Antibody Fv variants against a Spirochaetaceae DUF493 protein

A tryptophan in the last strand of the target, a DUF493 domain-containing protein from Spirochaetaceae, marked the site, with a helix on one side and a cluster of basic side chains on the other. All structures were models, and every statement about binding came from a prediction, not a measurement.

Target: MKQELQFPLIYDLRVIYGGVATEGISKITRLLKDLSIECCNEVIKPGGKPNLSRLAFSITLISKEQMDSLYSNLNSVPGIKWAT

Starting Fv: VH: DVQLQESGPSLVKPSQTLSLTCSVTGDLIIRNPWSWIRKFPGNRLEYMGYVYGEDSTYYNPSLKSRISITRDTSKNQYYLDLNSVTTEDTATYYCANNLGRYWGQGTLVTVSA VL: DIVLTQSPATLSVTPGNSVSLSCRASQSIDDELHWYQQKSHESPRLLIKYATQSLSGIPSRFSGSGSGTDFTLSINSVETEDFGMYFCQQIFDVTLTFGGGTKLEIK

Predicted complex (target, then binder):
Amino acid sequence: MKQELQFPLIYDLRVIYGGVATEGISKITRLLKDLSIECCNEVIKPGGKPNLSRLAFSITLISKEQMDSLYSNLNSVPGIKWAT
Amino acid sequence: DVQLQESGPSLVKPSQTLSLTCSVTGDLIIRNPWSWIRKFPGNRLEYMGYVYGEDSTYYNPSLKSRISITRDTSKNQYYLDLNSVTTEDTATYYCANNLGRYWGQGTLVTVSA
Amino acid sequence: DIVLTQSPATLSVTPGNSVSLSCRASQSIDDELHWYQQKSHESPRLLIKYATQSLSGIPSRFSGSGSGTDFTLSINSVETEDFGMYFCQQIFDVTLTFGGGTKLEIK
Repeated sequence: MKQELQFPLIYDLRVIYGGVATEGISKITRLLKDLSIECCNEVIKPGGKPNLSRLAFSITLISKEQMDSLYSNLNSVPGIKWAT
Repeated sequence: DVQLQESGPSLVKPSQTLSLTCSVTGDLIIRNPWSWIRKFPGNRLEYMGYVYGEDSTYYNPSLKSRISITRDTSKNQYYLDLNSVTTEDTATYYCANNLGRYWGQGTLVTVSA
Repeated sequence: DIVLTQSPATLSVTPGNSVSLSCRASQSIDDELHWYQQKSHESPRLLIKYATQSLSGIPSRFSGSGSGTDFTLSINSVETEDFGMYFCQQIFDVTLTFGGGTKLEIK
């Protein structure tokens, strides 16, 4: 039933951003840098619209504390509609 | 270890409001999108909506004027209110996190006169 | 809304054999598809995320493939504990939707 995450792990962070993709990438990569989270790839996913971008980030998470910090800070970033 | 548990009435009369609580342990609700999903008789699943962060919510358009999803961070709980229910709202209701890694056990709610 | 059509509705299999379950989307959803298992009297269990990505704790006999509109969940050498319902879910659109499910049952 329950599935525990094992750290460190490479995490596929997916974000729906209500705006231009380059703006969303800039905001999220700055946040990742501020949290000392290694990001090795940023991708603009297909199917976006001028005011709705679909973004993916390959990040390395080293602890549950780091993951918790990421999600806490993500929900305060202006423009994020959904993050998983 | 993250655990979710639904609570609320198992029987609701038509035209009333269905109110459910999801209690979360092992994580803080502010950190993730937290969802309500229901399963109808006949195994059809419907995504109802979510609450995310301080003031971000999404509601399935099929439910838009009837649904409210709220949270209380001090209790680490989030809530479903579904107004003006009919027998067609009879279903098993689940709380779950956005990614679908964690689900509650589900609670059967029957809408009957 | 994005419609997900799962087929077959029921799939009968003898344990030890392999099966494939289909999910087709009404429009391209890239890789934004999850697969769930739900056994009787249990909550759904996430098996595969983003069409192909495995999860820790899920048996390796489960694998996902596809992108765009056609997706497949494969179960190599079905075990008795695998019987139950299987659902696909798209997360491409903010209005999330599920497929109608495939029942996997013993032959």

Numbering is sequential along each chain. H: and L: mark the antibody's heavy and light chains, and unprefixed residues belong to the target. At the start, the heavy chain surrounded Trp82 and reached the helix at Asn75, while acidic residues in CDR-L1 paired with Arg14, Lys45 and Arg54. Each variant was built on the template, the best design at that point.

Variant 1. H:N98Y replaced a CDR-H3 asparagine that lay against Trp82 and hydrogen-bonded to the Ala83 backbone. Predicted binding was sharply reduced, and the swap was dropped. The model could not place the Fv with confidence, so no new contacts could be read. A large ring may have been hard to accommodate so near the centre of the site.

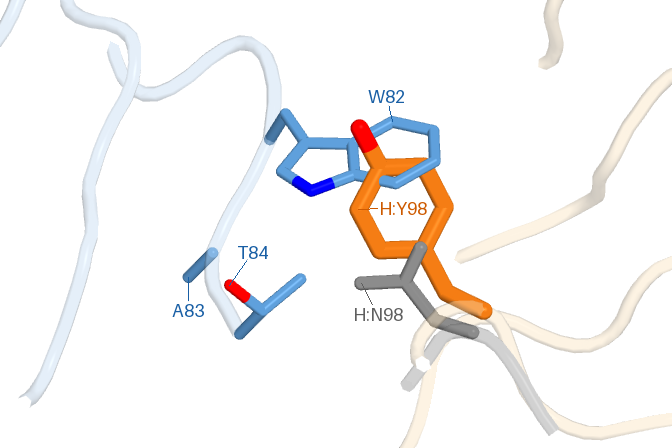
H:N98Y overlaid on the template's pose near Trp82, Ala83 and Thr84, with the old side chain gray, the new one orange and target residues blue. In every panel, a dashed line is a polar contact in that particular model; the text counts only contacts that most of the models share.

Variant 2. H:Y102H changed a CDR-H3 tyrosine that only grazed Gln3. Predicted affinity was higher, and this became the template. H:His102 made no lasting target contact. H:Leu99 gained packing on Trp82, while H:Asn98 lost it, H:Tyr52 left Asn75 and H:Asp1 lost its salt bridge to Lys2. The benefit may have come indirectly from the loop resettling, but the contacts did not explain it.

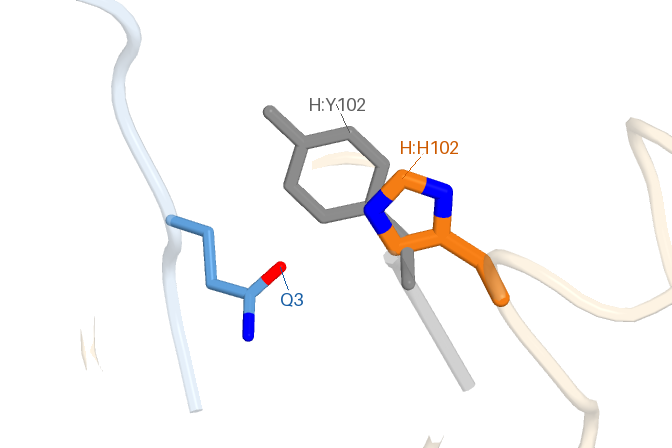
H:Y102H beside Gln3.

Variant 3. H:G53Y + H:L99I altered a CDR-H2 glycine at the fringe of Asn75 and the CDR-H3 leucine resting on Trp82 and Thr84. The variant was predicted to bind far worse and was discarded. No reliable pose emerged. Either the added ring or isoleucine's branching next to the backbone could have disturbed the fit.

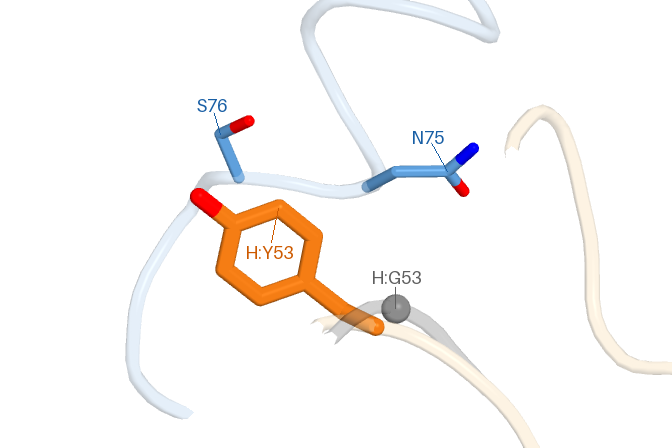
H:G53Y overlaid on the template's pose near Asn75 and Ser76.

Variant 4. In H:I30M + L:F92Q, the CDR-H1 isoleucine had touched Asp68, and the CDR-L3 phenylalanine had packed on Gly47 and Arg54, with a hydrogen bond from its backbone to Arg54. Predicted binding was essentially unchanged, and neither swap was kept. The backbone of H:Met30 bonded to Asn75. L:Gln92 lost Gly47 but preserved the packing and backbone bond at Arg54, suggesting that these needed no aromatic ring.

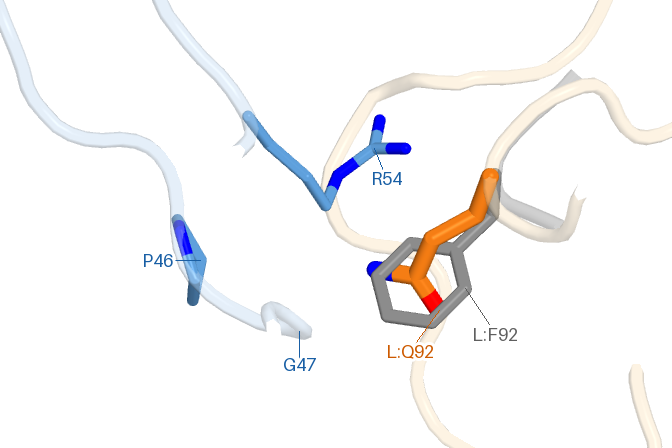
L:F92Q with Pro46, Gly47 and Arg54.

Variant 5. H:Y52W enlarged the CDR-H2 aromatic that lay across Ile80, Lys81 and Trp82. Predicted affinity was about the same, so the template stayed. The indole retained those neighbours and extended to Leu74 and Asn75, while H:Asn98 came away from Thr84. There seemed to be room between helix and strand, though filling it brought no net gain.

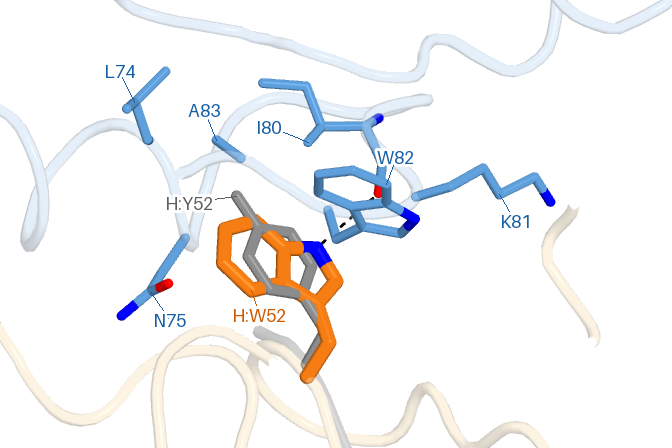
H:Y52W among Leu74, Asn75, Ile80, Lys81, Trp82 and Ala83.

Variant 6. H:N32Y + H:Y52W paired the same tryptophan swap with replacement of a CDR-H1 asparagine that hydrogen-bonded to Asn75. Predicted binding was improved, and both swaps entered the template. H:Tyr32 lay on Met67, Asp68 and Tyr71 and hydrogen-bonded to the side chain and backbone of Asp68. H:Trp52 covered Leu74, Asn75, Ile80, Trp82 and Ala83, and H:Leu99 traded Trp82 for Tyr71. Since the tryptophan alone had been neutral, the tyrosine probably drove the gain, perhaps with its help. A ring with a hydroxyl suited a helix face offering both nonpolar surface and a carboxylate.

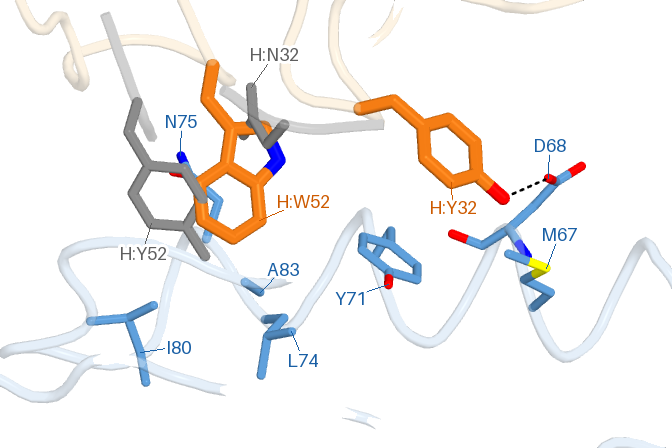
H:N32Y and H:Y52W with Met67, Asp68, Tyr71, Leu74, Asn75, Ile80 and Ala83.

Variant 7. L:E32D + L:Y50V shortened a CDR-L1 glutamate salt-bridged to Arg14, Lys45 and Arg54, and removed a CDR-L2 tyrosine that packed on Asp12 and Arg14 and hydrogen-bonded to Thr84. The variant was predicted to bind about as well as the template and was set aside. L:Asp32 still paired with both arginines, while L:Val50 touched only Arg14. New links from L:Asp30 to Arg54 and H:Asn98 to the Ala83 backbone may have offset the losses.

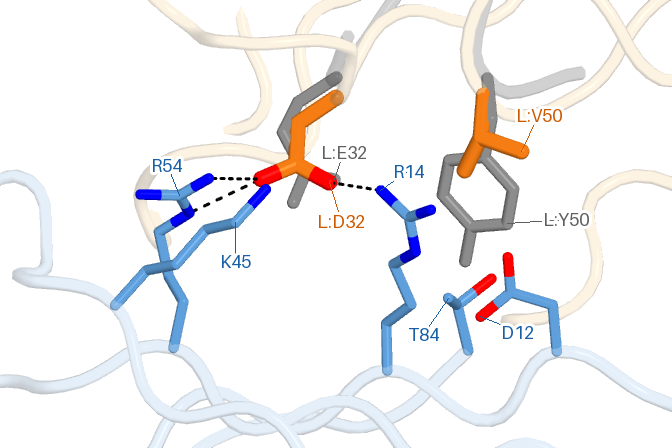
L:E32D and L:Y50V with Asp12, Arg14, Lys45, Arg54 and Thr84.

Variant 8. H:Y32I + L:S56Q replaced the tyrosine on Met67, Asp68 and Tyr71, along with a CDR-L2 serine that scarcely reached Gln6. Predicted affinity was lower, and the template stood. H:Ile32 touched only Tyr71, and H:Asp27 lost its salt bridge to Lys64. L:Gln56 gained packing on Leu5 and a bond to the Gln6 backbone. The weakened hold on the helix was the likelier cause, since isoleucine has neither tyrosine's reach nor its hydroxyl.

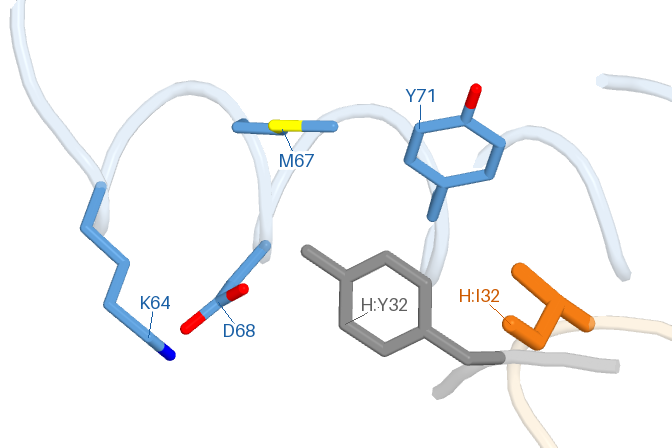
H:Y32I facing Lys64, Met67, Asp68 and Tyr71.

Variant 9. H:D27Y + L:Y50D changed a CDR-H1 aspartate that paired with Lys64 while sitting near the like-charged Asp68, and the light-chain tyrosine on Asp12, Arg14 and Thr84. Predicted binding was greatly reduced, and both swaps were rejected. H:Tyr27 merely packed on Lys64. L:Asp50 formed a salt bridge with Arg14 but brought its negative charge close to Asp12. As valine had been tolerated there in variant 7, repulsion was a plausible cause, as was the lost Lys64 pairing.

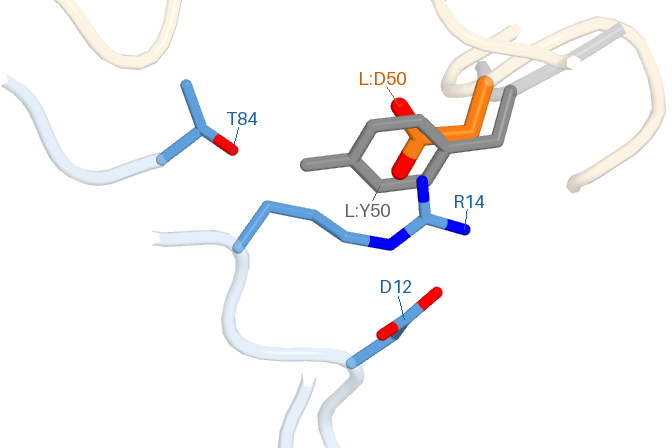
L:Y50D with Asp12, Arg14 and Thr84.

Variant 10. In H:R31H + H:S56N, the CDR-H1 arginine had formed a salt bridge with Asp68 and a hydrogen bond with Ser72, and the CDR-H2 serine had bonded to Asn75. This variant was predicted to bind better and became the template. H:His31 gave up the salt bridge but kept packing on Asp68 and bonding to Ser72, adding a backbone-to-backbone bond with that serine. H:Asn56 held Asn75 and also reached the Lys81 backbone, as its longer amide allowed. Either new backbone bond could have contributed.

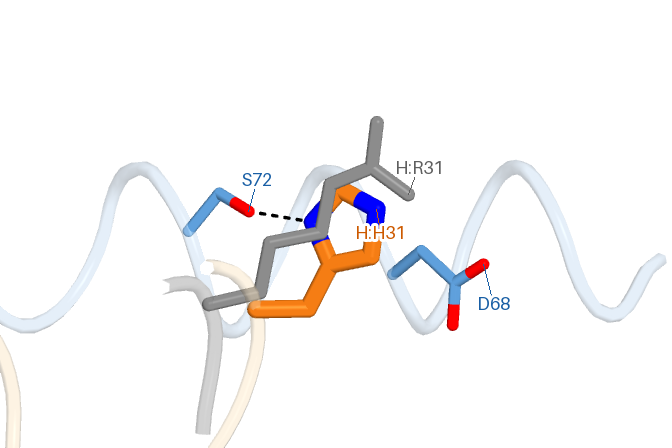
H:R31H with Asp68 and Ser72.

Variant 11. H:N98I put a nonpolar side chain in place of the asparagine lying on Trp82. Predicted binding was effectively unchanged, and the asparagine stayed. H:Ile98 packed on the same tryptophan, while H:His31 exchanged a hydrogen bond to Ser72 for packing. In this template, modest size appeared to matter more than polarity at H:98.

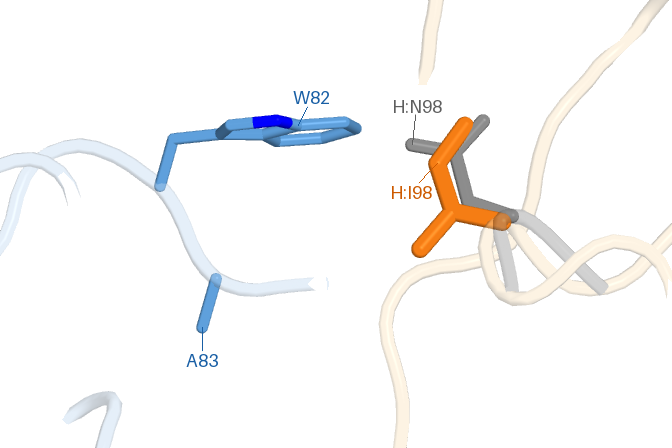
H:N98I next to Trp82 and Ala83.

Variant 12. H:H31Y replaced the histidine that rested on Asp68 and hydrogen-bonded to Ser72. Predicted affinity hardly moved, and the swap was not adopted. H:Tyr31 packed on both residues without the hydrogen bonds. Either the broader ring compensated, or those bonds had contributed little.

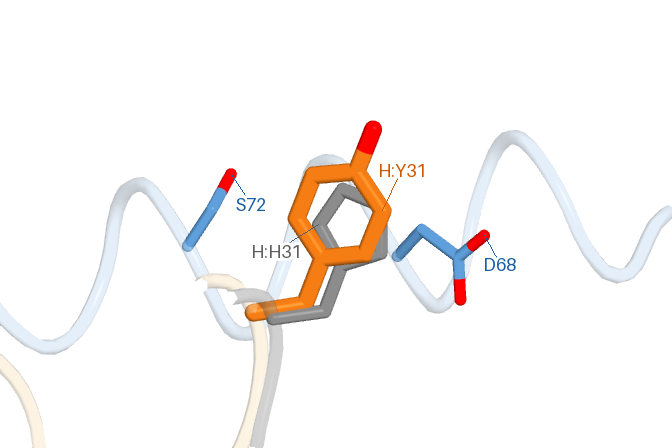
H:H31Y with Asp68 and Ser72.

Variant 13. H:L99F + L:D31E enlarged the leucine on Tyr71 and Thr84 and lengthened a CDR-L1 aspartate paired with Arg14 and Lys45. The variant was predicted to bind worse and was not kept. Both new residues retained the old partners. However, H:Trp52 lost Trp82 and gained Tyr71, H:Asn56 lost the Lys81 backbone, and H:Arg101 left Leu5. The phenyl ring may have nudged the heavy chain out of place, though its effect was not isolated.

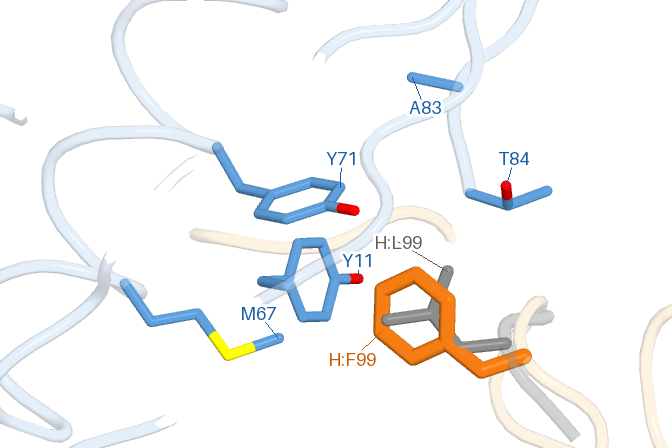
H:L99F among Tyr11, Met67, Tyr71, Ala83 and Thr84.

Variant 14. H:N98Y + L:F92L revisited the asparagine on Trp82 and changed the phenylalanine on Gly47 and Arg54. Predicted binding was reduced, leaving the template in place. This time H:Tyr98 could be located, against Tyr71, Trp82 and Thr84, but H:Leu99 lost Tyr71, and the bonds to the Ser72 and Lys81 backbones disappeared. L:Leu92 kept only its packing on Arg54. Together with variant 1, this suggested that tyrosine at H:98 crowded its neighbours, although the light-chain swap may also have cost something.

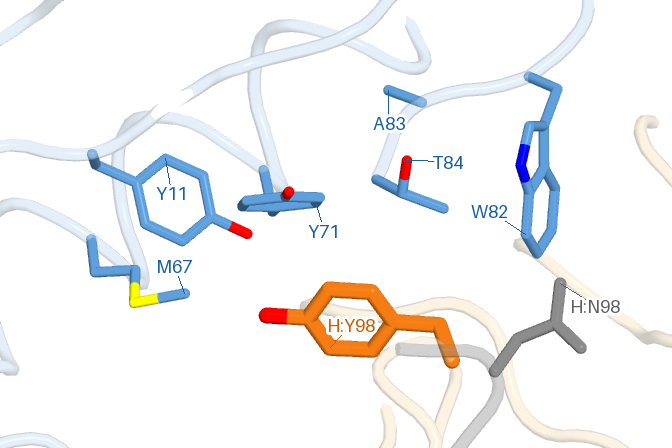
H:N98Y among Tyr11, Met67, Tyr71, Trp82, Ala83 and Thr84.

Variant 15. H:L99F + H:R101K changed the leucine on Tyr71 and Thr84 and the CDR-H3 arginine lying on Leu5. Predicted affinity was lower, and neither swap was retained. H:Phe99 additionally reached Met67, while H:Lys101 touched Gln3 instead of Leu5. The bonds from H:Asn56 to Lys81 and from framework L:Leu46 to Gln3 were lost, as was L:Tyr50's packing on Asp12. Both phenylalanine variants had lost the Lys81 bond and the Leu5 contact, hinting that extra bulk at H:99 was disruptive.

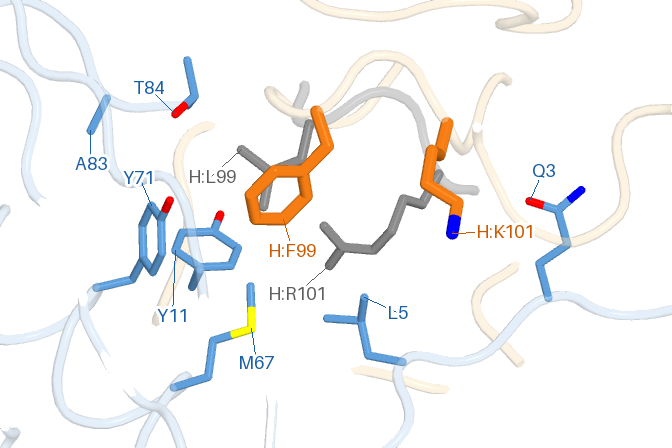
H:L99F and H:R101K with Gln3, Leu5, Tyr11, Met67, Tyr71, Ala83 and Thr84.

Variant 16. H:Y32F + L:Y50H removed the hydroxyl from the tyrosine bonded to Asp68 and replaced the tyrosine on Asp12, Arg14 and Thr84. Predicted binding was reduced, and both tyrosines stayed. H:Phe32 still touched Asp68 and Tyr71 but lost Met67 and the hydrogen bonds. L:His50 kept only Arg14, and H:Asn56 again let go of Lys81. Because similar losses at L:50 had been tolerated in variant 7, suspicion fell mainly on the missing H:32 hydroxyl.

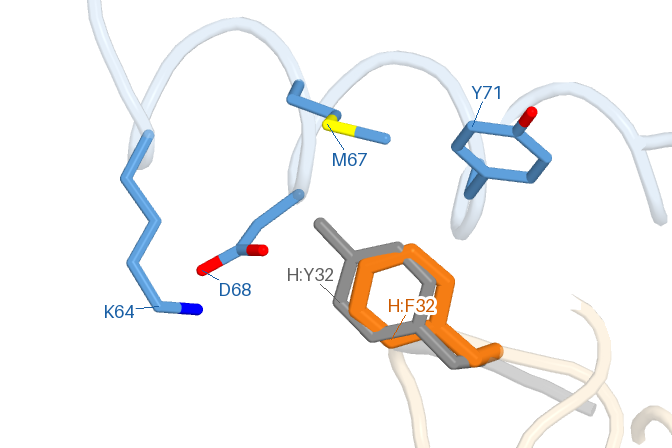
H:Y32F facing Lys64, Met67, Asp68 and Tyr71.

Variant 17. H:G53R + L:S56Y put large side chains at the glycine bordering Asn75 and the serine bordering Gln6. The variant was predicted to bind much like the template and was not carried forward. H:Arg53 packed on Asn75 and L:Tyr56 on Gln6, while H:Asn56 lost its bond to Asn75. These peripheral contacts apparently added little, and glycine did not seem essential at H:53.

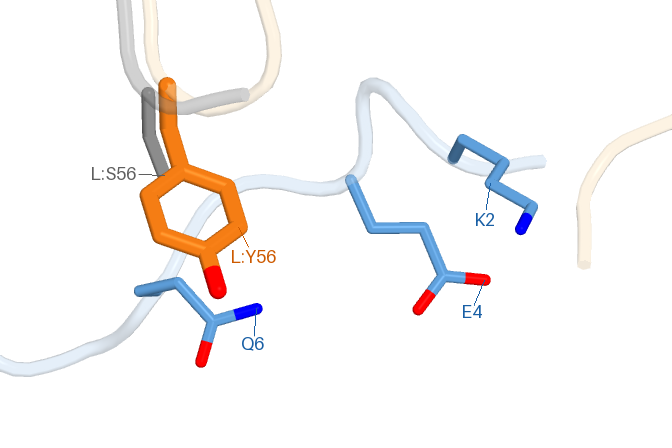
L:S56Y near Lys2, Glu4 and Gln6.

The best design was variant 10, carrying H:R31H + H:N32Y + H:Y52W + H:S56N + H:Y102H. Its interface was modelled with confidence, and it was predicted to bind far better than the starting Fv.

Final Fv: VH: DVQLQESGPSLVKPSQTLSLTCSVTGDLIIHYPWSWIRKFPGNRLEYMGYVWGEDNTYYNPSLKSRISITRDTSKNQYYLDLNSVTTEDTATYYCANNLGRHWGQGTLVTVSA VL: DIVLTQSPATLSVTPGNSVSLSCRASQSIDDELHWYQQKSHESPRLLIKYATQSLSGIPSRFSGSGSGTDFTLSINSVETEDFGMYFCQQIFDVTLTFGGGTKLEIK

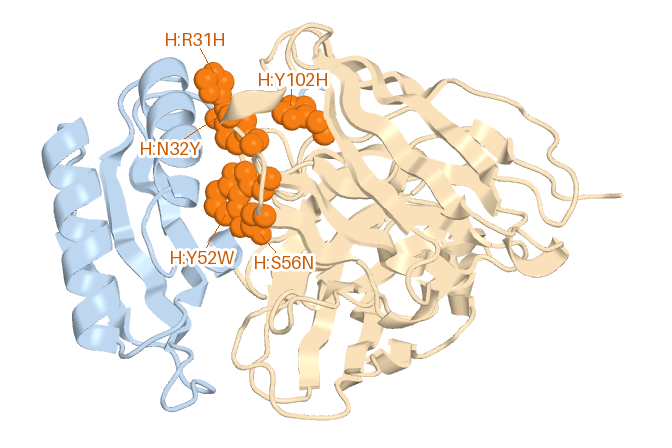
The final complex, with the target pale blue, the Fv pale orange and side chains that differ from the start as orange spheres.

The predictions favored a binder that gripped both the helix and the strand around Trp82. On the helix, they favored tyrosine at H:32, with its ring on Met67 and Tyr71 and its hydroxyl available to Asp68. Histidine or tyrosine served at H:31 beside Ser72, and an acid at H:27 paired with Lys64. Around Trp82, the preferred arrangement had aromatics at H:50 and H:52, an asparagine at H:56 linking Asn75 to the Lys81 backbone, a modest side chain at H:98 and leucine at H:99. Histidine was favored over tyrosine at H:102 for reasons that remained unclear.

On the light-chain side, the favored designs kept acids at L:30 to L:32 facing the basic cluster, an uncharged residue at L:50 and a backbone bond from L:92 to Arg54. The predictions argued against tyrosine at H:98. Less firmly, since these swaps came in pairs, they also argued against phenylalanine or isoleucine at H:99, loss of the H:32 hydroxyl, loss of the Lys64 salt bridge and negative charge beside Asp12.